User: A loop tryptophan stands out at this site on a DUF317 domain-containing protein, amid other tryptophans, arginines and a methionine. How does the starting 64-residue minibinder meet it?

Target: MNREAAGDAVVEAGWQAVRDDGRVQAELLEAAYGEPRLRQLFPWTGMGELHFSRCTEHRWTWDIPYIQPAAGGTYWVSGPLRTQAVGPAATAQEAIAMVVQRLPAGCGPAFPGTPEELAVHEATTQKQQVNPVPSQIQKRRTTG

Starting binder: SKITAKEAIKMYKKDIELELYNLQGVIDDPKEMRAEYLALAEFLGVEDKDEFADMLEEIAEELQ

Reply: That tryptophan is the target's W62, and E19, N22 and L23 on the binder's first helix lie against it. Binder D15 and E19 form salt bridges with target R23 and R82, respectively, while the second helix covers the target loop from L81 to T83. All structures and outcomes here are computed by comparing predicted interfaces, and none is measured.

User: Is predicted binding preserved in the variant with K13L, N22L, K31E and G45N?

Reply: Preserved and greatly improved, in the prediction. Of these positions, only 22, on the first helix, steadily touches the target. Asparagine there meets just W62, whereas leucine also reaches target W44, R59 and W60. Elsewhere, binder L18, F43 and L44 gain contact with target W60, E49 and M47, respectively. A nonpolar side chain plausibly suits the tryptophan cluster better than an amide, though N22L is not tested alone. This design becomes the current lead.

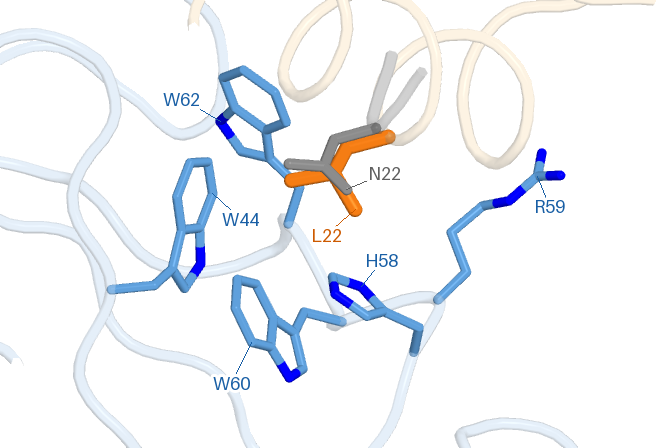
N22L with target W44, H58, R59, W60 and W62, showing the old side chain in gray, the new one in orange and target residues in blue. Each close-up shows one of several predicted models, with close polar atoms joined by dashes; the text goes by what most predictions agree on, which may be fewer bonds.

User: Do D50E and E62K strengthen the binder's modelled hold on the target?

Reply: No, predicted binding stays roughly where it was. Both sit on the binder's third helix and make no lasting target contact before or after, which may be why even a charge reversal is tolerated. Neither is kept.

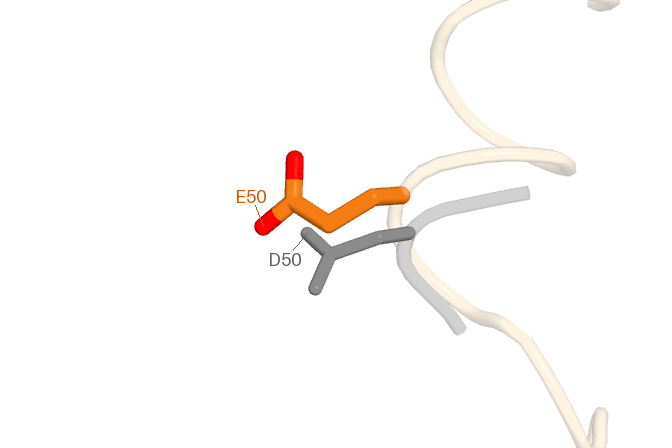
D50E, with no target residue near enough to draw.

User: If we make L18Y and E36S, do we lose predicted affinity?

Reply: Yes, it falls steeply in the prediction, so the current lead stands. On the first helix, L18 rests against target W60; tyrosine keeps that contact and adds a hydrogen bond to H58. On the second, E36 hydrogen-bonds to target T83 and the backbone of R82 and T83, while serine only grazes them. Serine is probably too short to secure that loop, although the bulky tyrosine may cost something too.

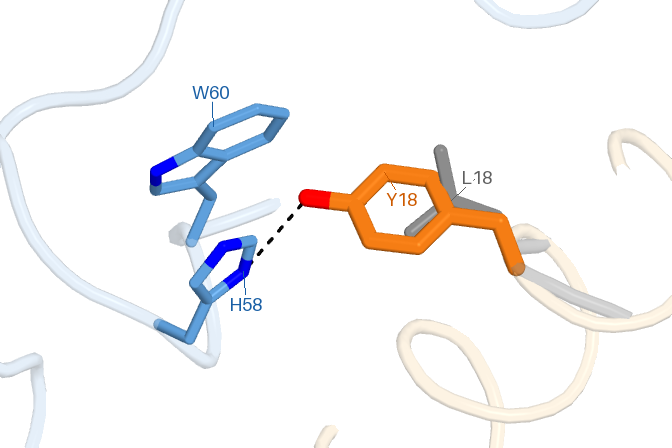
L18Y with target H58 and W60, the old binder overlaid on the new pose.

User: Is modelled binding preserved with K49P and L56A?

Reply: Preserved and improved, as computed. Neither third-helix position touches the target steadily in either form. Elsewhere, binder E36 stops packing against target R82, and binder L40 against target M47, so the contacts don't explain the gain. Both substitutions join the current lead.

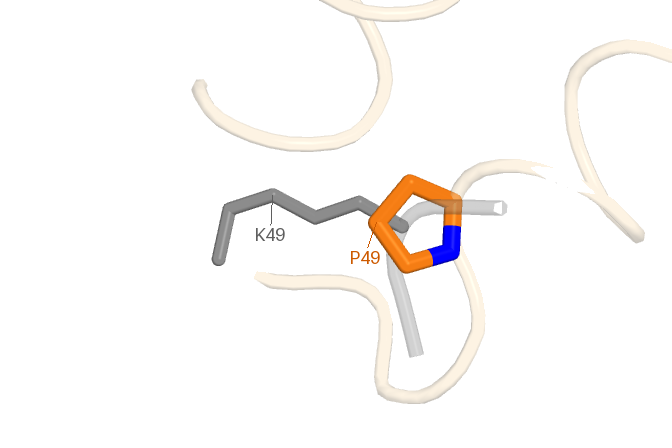
K49P, with no target residue within drawing range.

User: Are I27S, E36S, A39Q and F43M expected to strengthen the hold?

Reply: No, predicted binding gets much weaker. Binder I27, in a loop, loses target L81 on becoming serine, and S36 again gives up the hydrogen bonds. On the second helix, F43 lies against target M47, E49, Q68 and R82, but methionine retains only M47 and E49. Q39 meets target R82 as alanine does, while binder E19 and L23 slip off target W62. The losses probably add up, and nothing is carried forward.

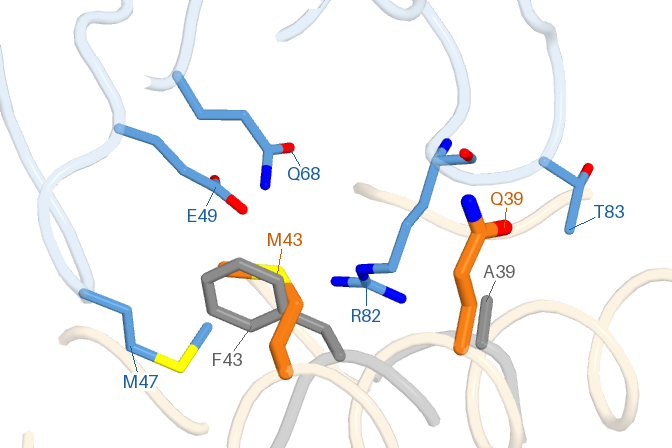
F43M and A39Q with target M47, E49, Q68, R82 and T83.

User: If we make V26Y and L40D, does computed affinity drop?

Reply: Yes, it is predicted to drop sharply, and the binder has no reliable placement from which to read new contacts. In the current lead, V26 on the first helix just brushes target W62 and L81, and L40 on the second leans on target R82. Aspartate might seem a good partner for arginine, but burying a charge is costly, and tyrosine could crowd its neighbors. Both are dropped.

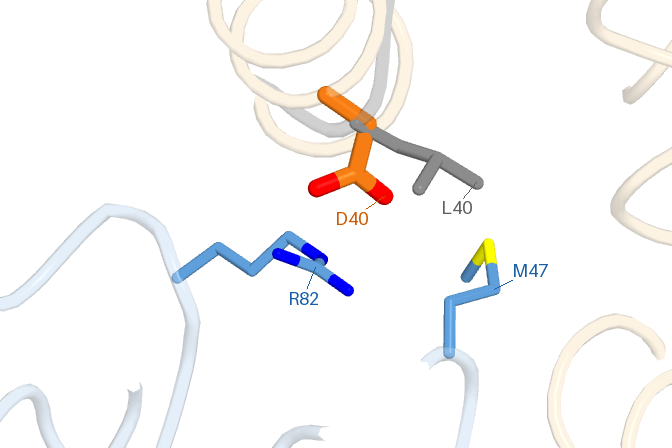
L40D with target M47 and R82, the variant overlaid on the earlier design's pose.

User: Does predicted binding survive L18I, G25E, I27M and E36Q?

Reply: No, it's greatly reduced in the prediction, and how the binder sits becomes uncertain. The current lead stays, with L18 against target W44 and W60, first-helix G25 skimming target R59, and I27 against target L81. Glutamine is about the size of E36 but lacks its charge, so it may accept the loop's hydrogen bonds less well. The other substitutions could matter just as much.

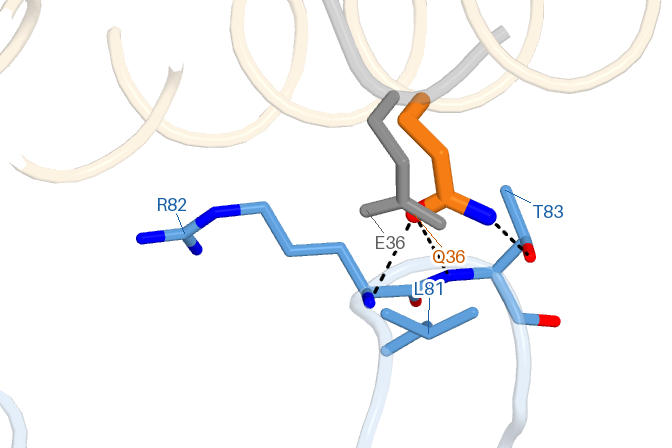
E36Q with target L81, R82 and T83.

User: Do D15L, L18F, A39I and F43Y tighten the modelled grip?

Reply: No, modelled binding is far weaker, with no dependable arrangement of the complex. Leucine cannot form the salt bridge that binder D15 makes with target R23. The other substitutions enlarge side chains already in contact, with position 18 facing the target's tryptophans and 39 and 43 facing its R82. Lost charge pairing and crowding are both plausible, and the design is set aside.

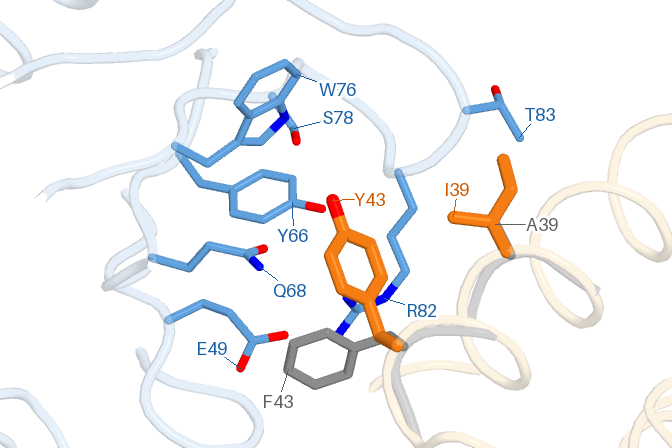
F43Y and A39I with target E49, Y66, Q68, W76, S78, R82 and T83, the variant overlaid on the earlier design's pose.

User: Would D15E, L23V, E36S and F43N cost us predicted affinity?

Reply: Yes, computed affinity falls a long way. Binder E15 keeps the salt bridge to target R23, and V23 still meets target W62. However, S36 loses the loop hydrogen bonds, and N43 scarcely reaches target E49, Q68 and R82, which phenylalanine covers. These smaller polar residues on the second helix are the likelier causes. The current lead is unchanged.

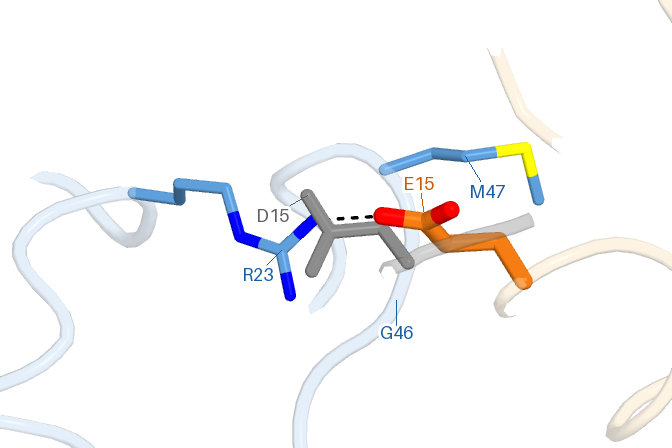
D15E with target R23, G46 and M47.

User: Is binding expected to be preserved with L22M and F43Q?

Reply: No, it's predicted to be much reduced, so neither is kept. M22 touches the same target residues as leucine, though binder L18 loses target W60. Q43 hydrogen-bonds to target Q68 and still meets R82, but lets go of M47 and E49. Binder E36 and L40 regain their packing against target R82 and M47, respectively. A hydrogen bond may be poor compensation for an aromatic ring's broad surface, and flexible methionine may also fit less snugly.

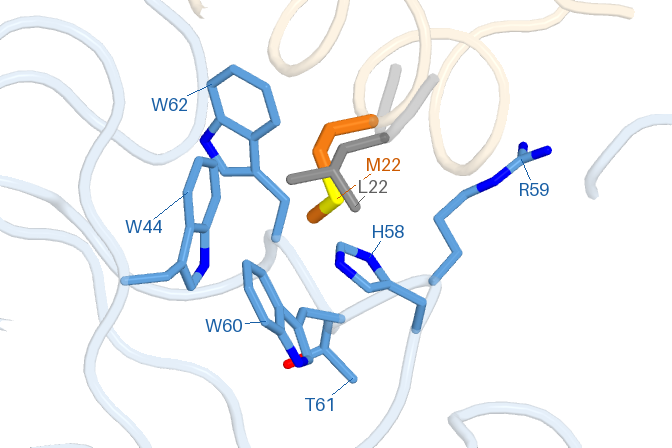
L22M with target W44, H58, R59, W60, T61 and W62.

User: Do Y21D, L22M, E36H and A39D strengthen the computed hold?

Reply: No, predicted binding weakens greatly, and no trustworthy placement emerges. In the current lead, first-helix Y21 lies along target H58 and R59, a surface that aspartate is probably too small to cover. Histidine at 36 removes the carboxylate at the target loop, and D39 puts charge where a methyl group meets target R82. With M22 changing too, the causes can't be separated, and none is retained.

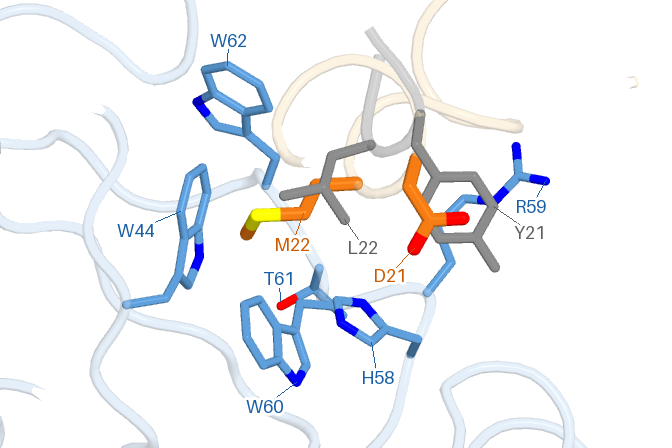
L22M and Y21D with target W44, H58, R59, W60, T61 and W62, the variant overlaid on the earlier design's pose.

User: If we make Y21F and L40I, do we lose modelled affinity?

Reply: No, predicted affinity is essentially kept. F21 preserves the packing against target H58 and R59 and the backbone hydrogen bond to R59, suggesting that the hydroxyl is dispensable. I40 only brushes target M47 and R82, whereas leucine rests against R82. Binder E19 gains target G46, and binder F43 loses target E49. With no clear gain, the current lead stays.

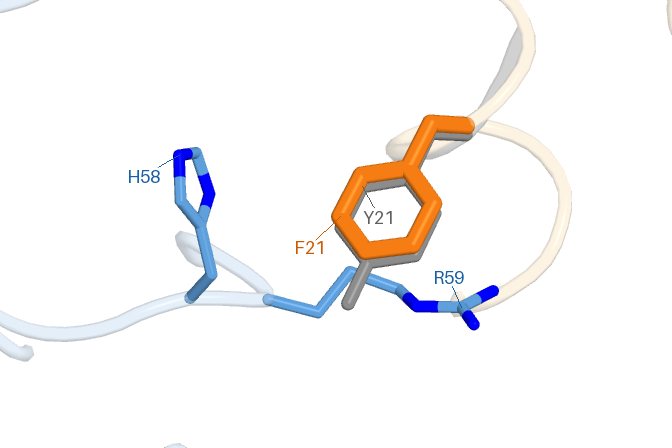
Y21F with target H58 and R59.

User: Is computed binding preserved in the variant with Y21R and L23F?

Reply: No, it's heavily reduced in the prediction. R21 still touches target R59 but loses H58 and the backbone hydrogen bond, and it brings like charges together. F23 stays against target W62, while binder L22 loses target W60 and binder E36 regains packing with target R82. Repulsion, extra bulk or both could be responsible, and neither substitution is adopted.

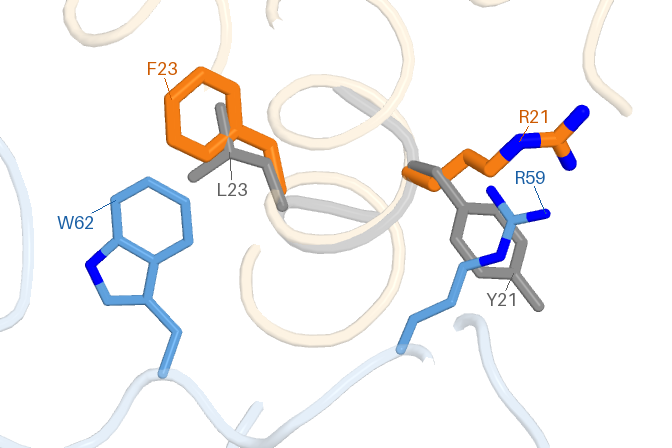
Y21R and L23F with target R59 and W62, the old binder overlaid on the new pose.

User: Are D15T, L18S, Q24H and E36G predicted to strengthen binding?

Reply: No, modelled binding gets far weaker, and the binder's position is unresolved. Q24, on the first helix, only skims target R59. The other substitutions remove the charge paired with target R23, the leucine against target W44 and W60, and the side chain bonded to the target loop. That is probably too much to lose at once, and the current lead remains.

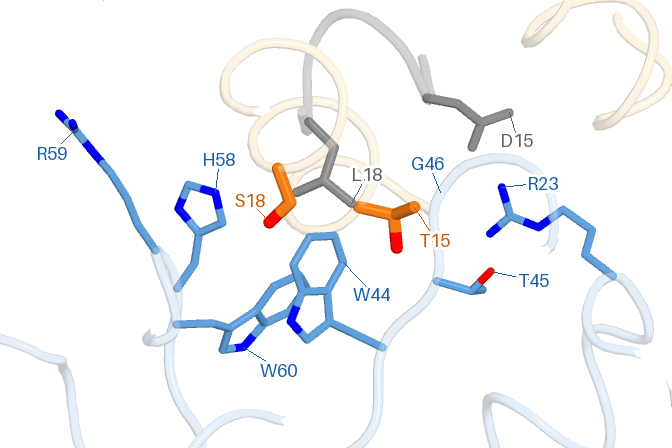
L18S and D15T with target R23, W44, T45, G46, H58, R59 and W60.

User: Do we give up predicted affinity with A35N and E36Y?

Reply: Yes, computed affinity drops steeply, and no credible bound arrangement appears. A35, on the second helix, hardly reaches target T83, so suspicion falls mainly on replacing E36 with a large ring unlikely to reproduce its hydrogen bonds. Asparagine also favors helices less than alanine and may contribute. Both are discarded.

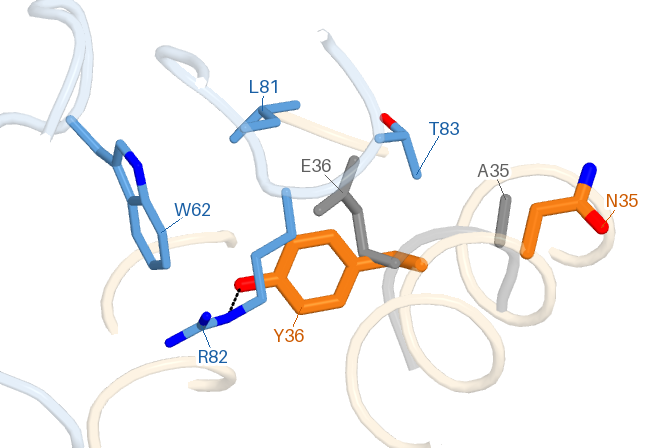
E36Y and A35N with target W62, L81, R82 and T83.

User: Does modelled binding hold up with L18N and Q24I?

Reply: No, it's predicted to be far lower, so these are left out. N18 loses target W44 and W60 and merely grazes H58. Position 24 remains marginal beside target R59, and binder Y21 gains a hydrogen bond to that arginine. Losing nonpolar contact with the tryptophans is the likeliest explanation.

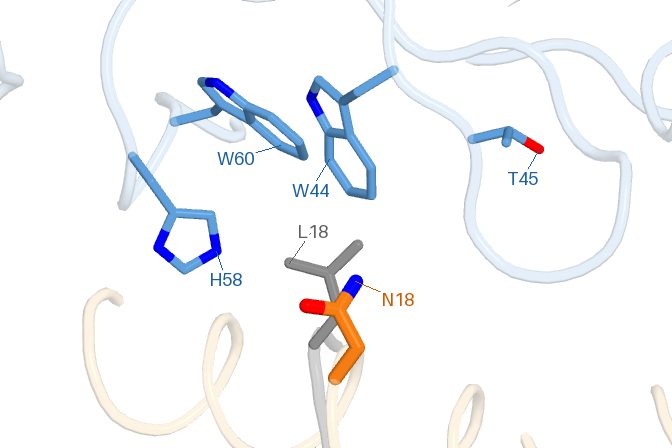
L18N with target W44, T45, H58 and W60.

User: Which design comes out best, and what does this target want?

Reply: The best carries K13L, N22L, K31E, G45N, K49P and L56A, and is predicted to bind far better than the start.

Final binder: SKITAKEAIKMYLKDIELELYLLQGVIDDPEEMRAEYLALAEFLNVEDPDEFADMAEEIAEELQ

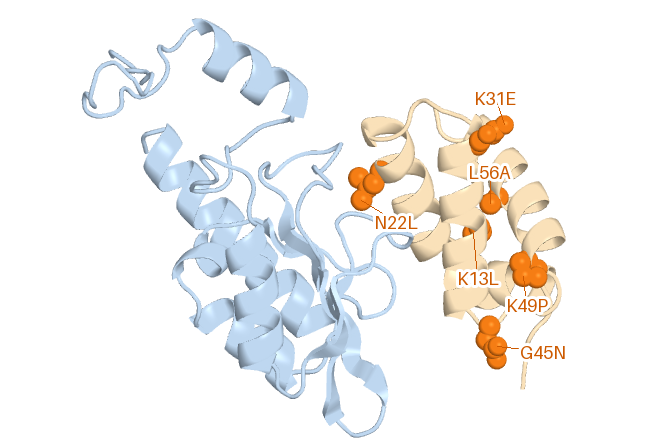
The whole final complex, with the target pale blue, the binder pale orange and side chains that differ from the start as orange spheres.

On the binder's first helix, the predictions favor leucines at 18 and 22 against the target's tryptophans, and tyrosine or phenylalanine at 21 along target H58 and R59. Binder L23 covers target W62, while D15 and E19 supply acidic partners for target R23 and R82. In the following loop, I27 gives target L81 a nonpolar neighbor.

On the second helix, they favor glutamate at 36 to hydrogen-bond with the target's R82 and T83, and phenylalanine at 43 to span target M47, E49, Q68 and R82. Between these sit a small alanine at 39 and leucine or isoleucine at 40.

They disfavor designs that replace E36 or F43, put small polar residues or aromatic rings at 18, or place charge at 21, 39 or 40, even when a new hydrogen bond appears. Because the substitutions always come in groups, each of these preferences is an inference.